The starting design is an antibody Fv modelled against S-adenosylmethionine decarboxylase from Actinomycetes, whose sequence here may be a single domain. Every structure and binding effect below comes from computation, and however plausible, none has been measured.

Target: MTTPETDVEREIRAMVADATRLDPEYLAGLPADTELFGPQIALTSLAGVALLAAVKKRYDVDVADLDIGLDSLESIGTLARFVTRVIHPDAP

Starting design: VH: QVQLVQSGAEVKKPGASVKVSCKASGYNLTLSAIHWVRQAPGQGLEWMGRIILDNGDTKYAPRLQDRVTMTRDTSTSTVYMELSSLRSEDTAVYYCARLIIRGPDYWGQGTTVTVSS VL: DVVMTQSPLSLPVTLGQPASISCKSSQSLPEFLQKLGLNWFQQRPGQSPRRLIYEVSKRDSGVPDRFSGSGSGTDFTLKISRVEAEDVGVYYCMQALILSVTFGQGTRLEIK

A model of the two together, with the target as the first chain:
């Protein structure tokens, strides 16, 4: 069974794979708390721009307009959580 | 449009506490935090901490964490910053602000807190 | 923690002349993060701060084109091509990062 956040996380992983050219199966196996800028993903500036553009295109969410204190760009999971909160503001 | 409106000036004695309010209007509460930044006379800006309006989660600057408490009232979209055990060096203008990743975009008008005997 | 160091801290300038303010980051972070969260703001006497530049070099709405930002890595610069009387105030750089919010010490710009 999937939740809105689980669906967003799966799509974020696909966007990260496209942006980094990493293997989608490798990214699918990483824990959600894997750091986007840590060694397992090593998101570069170019890949980061591509990721944020994909998030904007897919969800109409501009991550740079999120509050700094939310740590939205820390990991796969934090990005997915905050995108979900934006598109489903009433979800528990 | 986003507005941050703060409570009025306070005069306090050393050892007392002060509680400053900041009412937020005109933006989405779900992913909103209110940051507190203070500025002593002739000095630069010092980040004190922030509170997430939606769930009340807090993070404080280490230098202040033993003396600062932030709370919120979601029904009025208001946050409060309380600083205890006041000293003369706590004399400052206290600002609430919205600080998005793209940089600070909204600031309250400031609340002057004066600590003197 | 990232420390942002500004220089000079005091900048007297003759009207109509250029001004330049430096901001250095204590850590080299992924360029994307530094670029995304590096901004400059101005505080005129008696006023709340106002954002001038975001994402290193993008001017905020209503900011005159005499203000420009540049830099990469750990070194960033705010330039005013021709200083006007209304530019008096304190200029801050700020790095907004996923781990912390860090301000430079400020640069006080005055007309000499």
């Amino acid at each position: 069974m999937t939740t809105p956040e689980t669906d967003v996380e799966r799509e974020i992983r696909a966007m990260v794979a496209d942006a980094t050219r990493l293997d989608p199966e490798y990214l699918a196996g990483l824990p959600a708390d894997t750091e986007l800028f840590g060694p397992q993903i090593a998101l570069t500036s170019l890949a980061g721009v591509a990721l944020l553009a994909a998030v904007k295109k897919r969800y109409d969410v501009d991550v740079a307009d999120l509050d700094i204190g939310l740590d939205s760009l820390e990991s796969i999971g934090t990005l997915a959580r905050f995108v979900t909160r934006v598109i489903h503001p009433d979800a528990p | 449009q986003v507005q941050l409106v703060q409570s009025g000036a306070e005069v306090k004695k050393p050892g007392a506490s002060v509680k400053v309010s900041c009412k937020a209007s005109g933006y989405n509460l779900t992913l909103s935090a209110i940051h507190w930044v203070r500025q002593a006379p002739g000095q630069g800006l010092e980040w004190m901490g922030r509170i997430i309006l939606d769930n009340g989660d807090t993070k404080y600057a280490p230098r202040l964490q033993d003396r600062v408490t932030m709370t919120r009232d979601t029904s009025t979209s208001t946050v409060y910053m309380e600083l205890s055990s006041l000293r003369s060096e706590d004399t400052a203008v206290y600002y609430c602000a919205r600080l998005i990743i793209r940089g600070p975009d909204y600031w309250g008008q400031g609340t002057t807190v004066t600590v003197s005997s | 923690d990232v420390v942002m160091t500004q220089s000079p801290l005091s900048l007297p300038v003759t009207l109509g002349q250029p001004a330049s303010i430096s901001c250095k980051s204590s850590q080299s972070l992924p360029e994307f993060l530094q670029k995304l969260g590096l901004n400059w703001f101005q505080q005129r006497p008696g006023q709340s701060p106002r954002r001038l530049i975001y994402e290193v070099s993008k001017r905020d709405s209503g900011v005159p084109d005499r203000f420009s930002g540049s830099g990469s890595g750990t070194d960033f610069t705010l330039k005013i091509s021709r200083v006007e009387a209304e530019d008096v105030g304190v200029y801050y750089c700020m790095q907004a990062l996923i781990l912390s919010v860090t301000f430079g010490q400020g640069t006080r710009l005055e007309i000499k």

Numbering is sequential along each chain and follows no antibody scheme. Binder residues are marked heavy or light, and all others belong to the target.

The heavy chain lies along the target's acidic and hydrophobic stretch from Asp62 to Leu70. In CDR-H3, heavy Leu99, Ile101 and Arg102 hydrogen-bond to it backbone to backbone, and heavy Arg102 forms salt bridges with target Asp62 and Asp65. Heavy Leu31 reaches the helix bearing target Phe82 and Arg85, and heavy Asp54 pairs with that arginine. The light chain's CDR-L1 covers a mostly nonpolar patch around target Phe37 and Val49, while CDR-L3 meets target Ile68, Leu73 and Glu74.

## Light I98W

The first mutant puts tryptophan in place of light Ile98, a CDR-L3 residue resting on target Leu73 and Glu74. Computed binding is about the same, so the starting design remains the running best. The tryptophan keeps Leu73 and exchanges Glu74 for Asp71. The site seems to have room for a larger side chain without rewarding it.

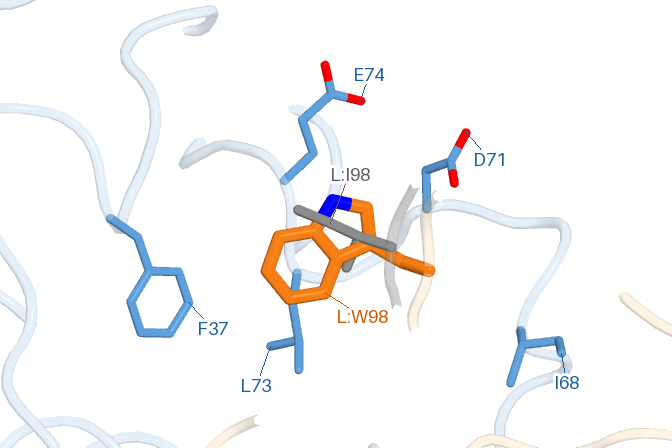
Light I98W, with the old side chain in gray, the new one in orange and target residues, including Asp71, Leu73 and Glu74, in blue. Here and below, any dashes link polar atoms that lie close in one sampled model; the text follows the consensus of the predictions, so the two can differ.

## Light F32T

Light Phe32, in CDR-L1, lies against target Phe37, Ser45, Gly48, Val49 and Leu52, and its backbone hydrogen-bonds to Ser45. With threonine there, the design is a far poorer predicted binder, and the mutation is dropped. The mutant cannot be placed reliably on the target, so its contacts are unknown. A small polar side chain probably cannot cover the hydrophobic helix face as the ring does.

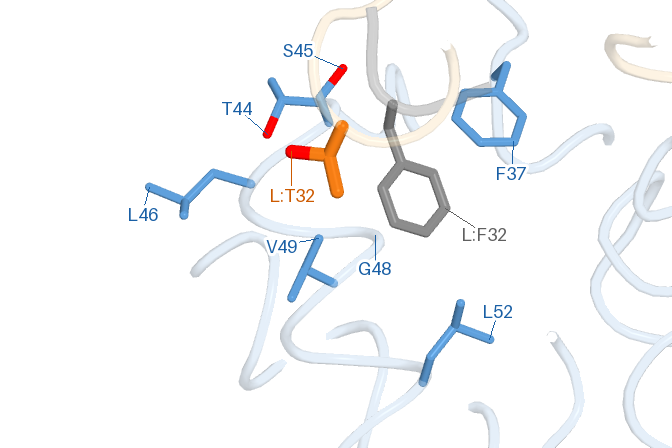
Light F32T, shown with target Phe37, Ser45, Gly48, Val49 and Leu52.

## Light A96K

Lysine replaces light Ala96, whose methyl group in CDR-L3 touches target Ile68. This mutant outperforms the starting design in silico by a wide margin and becomes the running best.

The lysine forms a salt bridge with target Asp71, and the Fv shifts. Heavy Arg50 leaves the backbone of target Gly69 to pair with Asp71 too, heavy Ser32 takes over from heavy His35 in hydrogen-bonding to target Asp67, and heavy Ala33 meets target Ile68. Heavy Leu31 loses target Val86. Positive charge likely suits this acidic stretch, though the new ion pair cannot be separated from the rearrangement that comes with it.

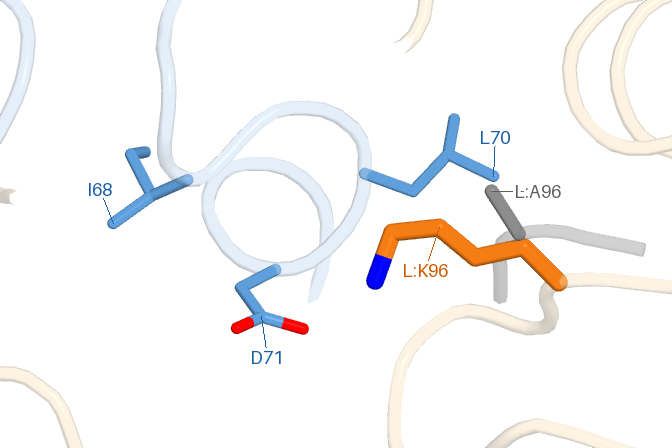
Light A96K beside target Ile68, Leu70 and Asp71.

## Heavy R50G

Heavy Arg50, the CDR-H2 residue now paired with target Asp71, becomes glycine. Computed binding goes down sharply, and the arginine stays. Glycine makes no lasting contact with the target. Heavy Ala33 loses target Ile68 and light Leu99 loses target Glu74, although backbone hydrogen bonds appear from light Glu31 to target Ser45 and from light Leu99 to Asp71. The lost charge need not be the cause, since removing the whole side chain may also leave a gap or loosen the base of the loop.

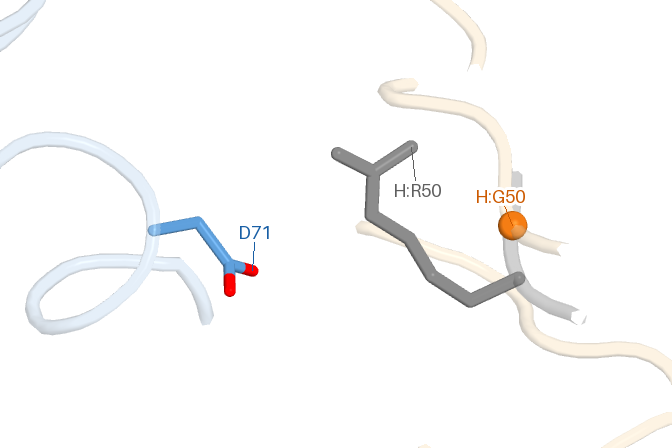
Heavy R50G and target Asp71.

## Heavy A33F

In CDR-H1, heavy Ala33 sits against target Ile68, and this mutation enlarges it to phenylalanine. The mutant is predicted to bind much worse and is set aside. The ring touches Ile68 and Asp71, but heavy Ile52 loses its own contact with target Ile68. The likely problem is crowding in a space that a methyl group already fills well.

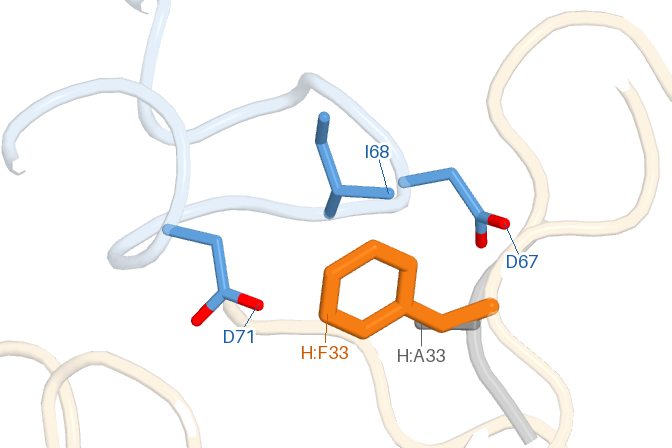
Heavy A33F near target Asp67, Ile68 and Asp71.

## Heavy R50T

Threonine takes the place of heavy Arg50, the salt-bridge partner of target Asp71. Predicted binding holds roughly level, and the running best is unchanged. The threonine only grazes Asp71. The light-chain backbone bonds seen with glycine return, and heavy Leu31 gains one to the backbone of target Ile68, while heavy Ser32 loses target Asp67 and heavy Ala33 loses Ile68. The salt bridge therefore looks dispensable. Threonine may supply local support that glycine cannot.

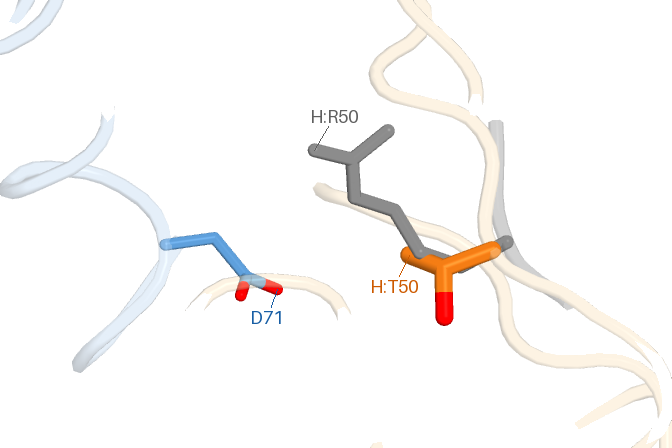
Heavy R50T near target Asp71, with the old binder laid onto the new pose.

## Light F32Y

This mutation adds a hydroxyl to light Phe32, the ring covering target Phe37 and the helix from Ser45 to Leu52. The tyrosine mutant underperforms in silico and is not kept. It still touches Val49 and Leu52 but loses Phe37, Ser45 and Gly48. Farther away, heavy Leu31 leaves target Phe82, and heavy Ala33 trades target Ile68 for a backbone hydrogen bond to Asp67. The longer, polar-tipped ring probably cannot settle into the patch in the same way.

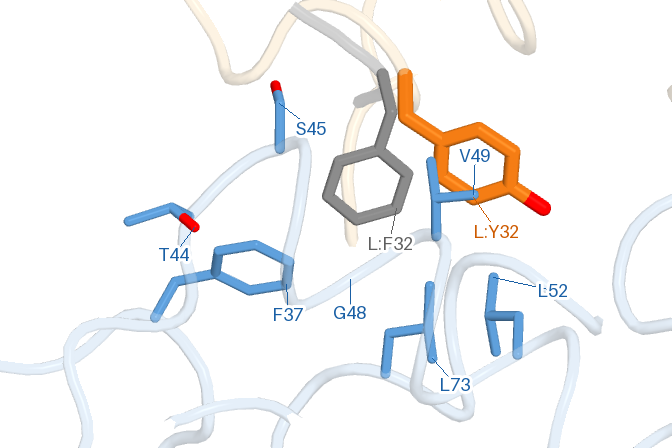
Light F32Y among target Phe37, Ser45, Val49, Leu52 and Leu73.

## Light F32S

Serine now replaces light Phe32, removing the ring that lies on target Phe37, Gly48, Val49 and Leu52. Computed binding falls steeply, so phenylalanine is retained. As with threonine, no trustworthy pose emerges from which to read contacts. Taken together, the substitutions suggest that this position needs both hydrophobic bulk and a close fit.

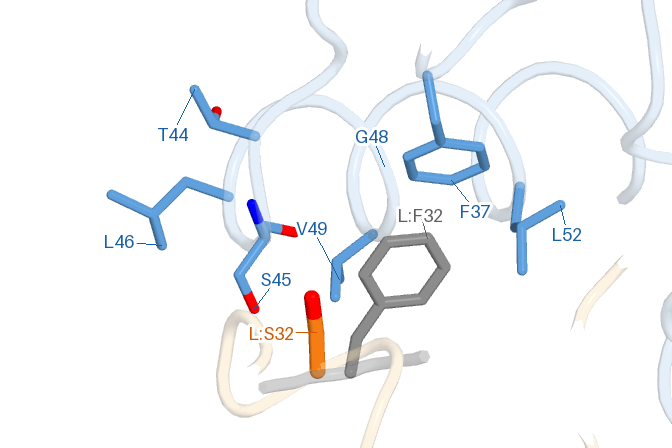
Light F32S laid onto the earlier design's pose, with target Phe37, Ser45, Gly48, Val49 and Leu52.

## Light L99N

Light Leu99, in CDR-L3, leans on target Glu74 and is changed to asparagine. The result is a better predicted binder and the new running best, carrying light A96K and L99N together. The asparagine hydrogen-bonds to Glu74, its backbone bonds to Asp71, and light Phe32 gains contact with target Leu73. An amide that donates hydrogen bonds is plausibly a better neighbor for a carboxylate than leucine's hydrocarbon.

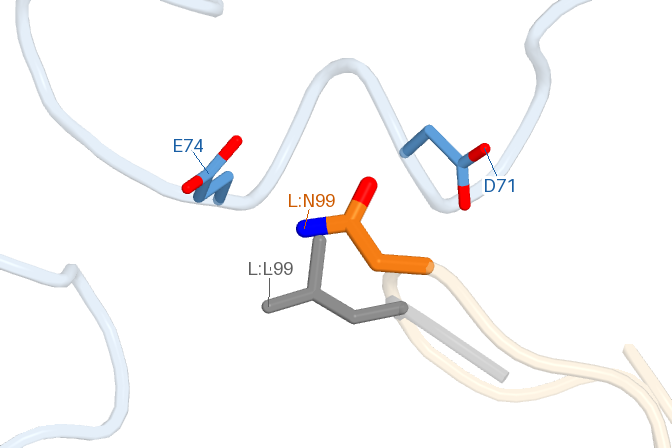
Light L99N with target Asp71 and Glu74.

## Heavy R98G

At the base of CDR-H3, heavy Arg98 lies against target Asp67 and forms a salt bridge with it. Changing it to glycine leaves computed binding about where it was, and the mutation is not adopted. Glycine scarcely reaches Asp67, but heavy His35 now hydrogen-bonds to that aspartate and light Lys96 to its backbone. These bonds may make up for the lost pair, while hydrophobic contacts elsewhere reshuffle.

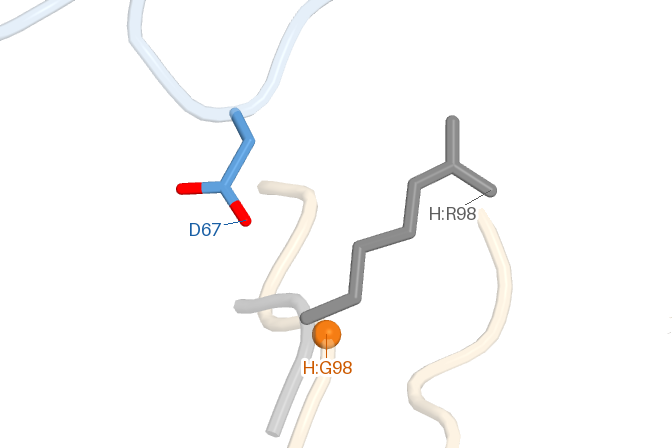
Heavy R98G beside target Asp67.

## Light S100K

Light Ser100, a CDR-L3 residue that just brushes target Asp71, becomes lysine. The mutant performs on a par with the running best in silico, and serine stays. Lysine engages Asp71 no more closely, although light Asn99 now rests against it. Added positive charge apparently does little unless it is placed where it can pair.

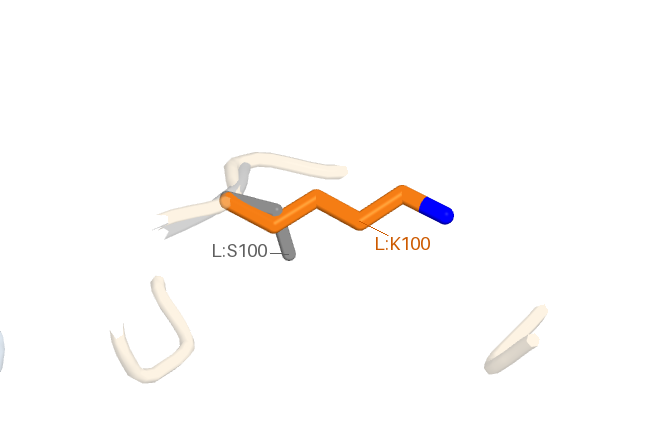
Light S100K, with no target residue close enough to be drawn.

## Light L97Y

Tyrosine replaces light Leu97, which has only glancing contact with target Leu70 and Asp71 from CDR-L3. Predicted binding hardly moves, and the running best stands. The ring skims the same residues and Phe37, while light Phe32 loses target Leu73. This side chain seems too peripheral for extra bulk to bury much surface.

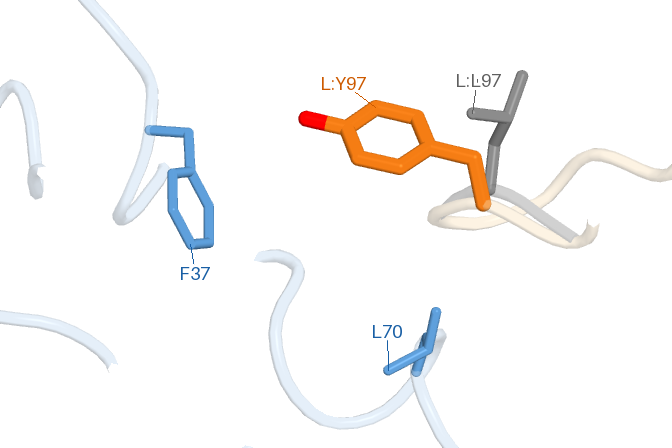
Light L97Y near target Phe37 and Leu70.

## Heavy R50Y

Heavy Arg50, still paired with target Asp71, is mutated to tyrosine. This design is predicted to bind worse than the running best and is dropped. The tyrosine lies against Ile68 and Asp71 and hydrogen-bonds to the latter, and light Lys96 bonds to the backbone of target Asp67. However, heavy Ile52 loses target Phe82, and both heavy Ile101 and light Ile98 lose target Leu70. Since threonine is tolerated without a salt bridge, the likelier cause is a rigid ring disturbing the surrounding packing.

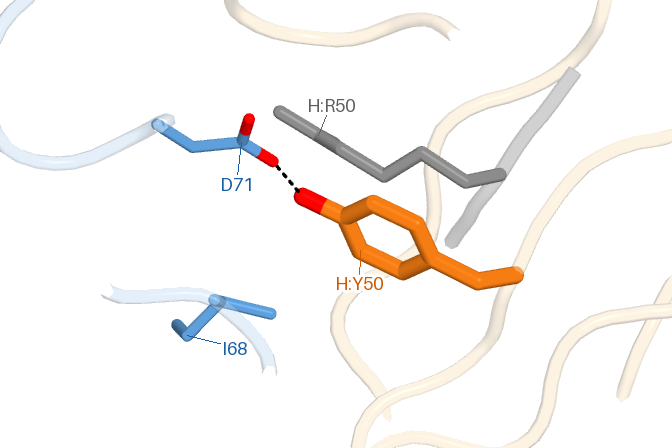
Heavy R50Y with target Ile68 and Asp71.

## Heavy R98Y

Here tyrosine stands in for heavy Arg98, the ionic partner of target Asp67. Computed binding is essentially unchanged, so the arginine is kept. The tyrosine has no consistent target contact. Heavy His35 again bonds to target Asp67 and heavy Ile101 gains a backbone bond to target Asp65, perhaps offsetting both the missing salt bridge and packing lost at Phe82 and Arg85.

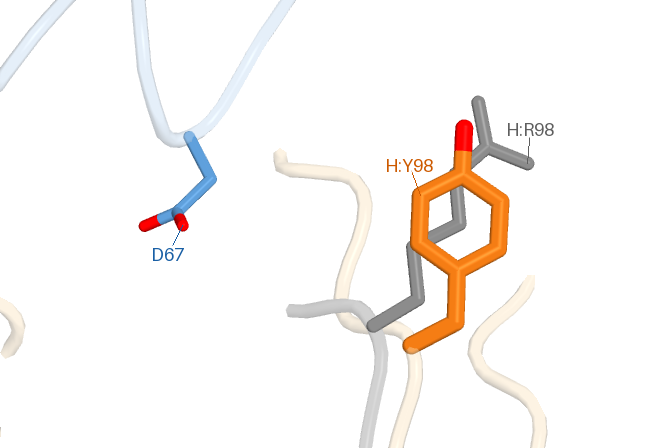
Heavy R98Y and target Asp67.

## Light P30N

Light Pro30, which rests on target Phe37 and Ser45 from CDR-L1, becomes asparagine. The mutant is a comparable predicted binder and is not carried forward. Asparagine keeps Phe37 and hydrogen-bonds to Ser45 and the backbone of Leu43. Those bonds may only repay the cost of shedding water from an amide and giving up proline's rigidity.

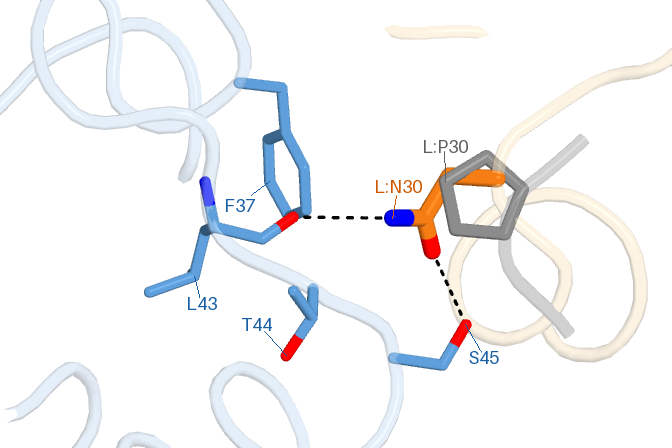
Light P30N beside target Phe37, Leu43, Thr44 and Ser45.

## Heavy R98H

Histidine replaces heavy Arg98, which touches and pairs with target Asp67. In silico the two designs are about even, and the running best remains. Histidine makes no persistent target contact. Salt bridges form from heavy Arg102 to target Asp65 and from light Lys96 to target Asp71, while some packing on Phe82 and Leu70 is lost. With glycine, tyrosine and histidine all tolerated, the interface appears able to adjust around this position.

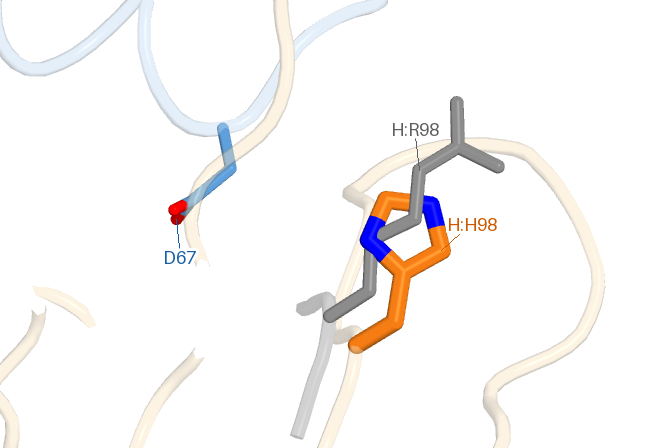
Heavy R98H near target Asp67.

## The overall best design

The best design carries light A96K and light L99N. It is predicted to bind far better than the starting design, and its interface is modelled with confidence.

Final design: VH: QVQLVQSGAEVKKPGASVKVSCKASGYNLTLSAIHWVRQAPGQGLEWMGRIILDNGDTKYAPRLQDRVTMTRDTSTSTVYMELSSLRSEDTAVYYCARLIIRGPDYWGQGTTVTVSS VL: DVVMTQSPLSLPVTLGQPASISCKSSQSLPEFLQKLGLNWFQQRPGQSPRRLIYEVSKRDSGVPDRFSGSGSGTDFTLKISRVEAEDVGVYYCMQKLINSVTFGQGTRLEIK

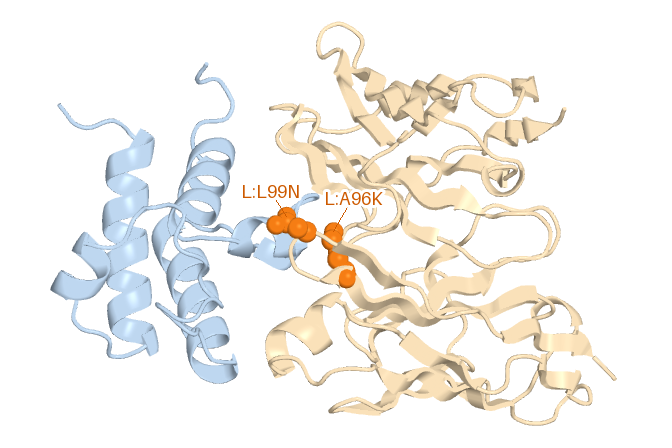
The whole final complex, with the target in pale blue, the binder in pale orange and the side chains from light A96K and L99N as orange spheres.

On the nonpolar patch formed by target Phe37, Gly48, Val49 and Leu52, the predictions favor phenylalanine at light 32. Along the acidic stretch, they favor lysine at light 96 and a hydrogen-bond donor such as asparagine at light 99, facing target Glu74. The lysine's salt bridge to Asp71 is not a steady feature of the final model, so its benefit may lie partly in overall charge or in the pose it encourages.

The modelled interface also rests on heavy Leu31 and Ile52 against target Phe82, heavy Ile101 against target Ala64 and Leu70, heavy Asp54 with target Arg85, and heavy Arg102 with target Asp62, though no mutant tests these positions. Heavy 98 and light 30, 97, 98 and 100 accept the substitutions tried without predicted gain.

The predictions favor keeping heavy 33 small and heavy 50 as arginine, with threonine tolerated. They argue against small polar residues or tyrosine at light 32, glycine at heavy 50, and aromatic rings at heavy 33 or 50, where new local contacts come with a loss of neighboring packing.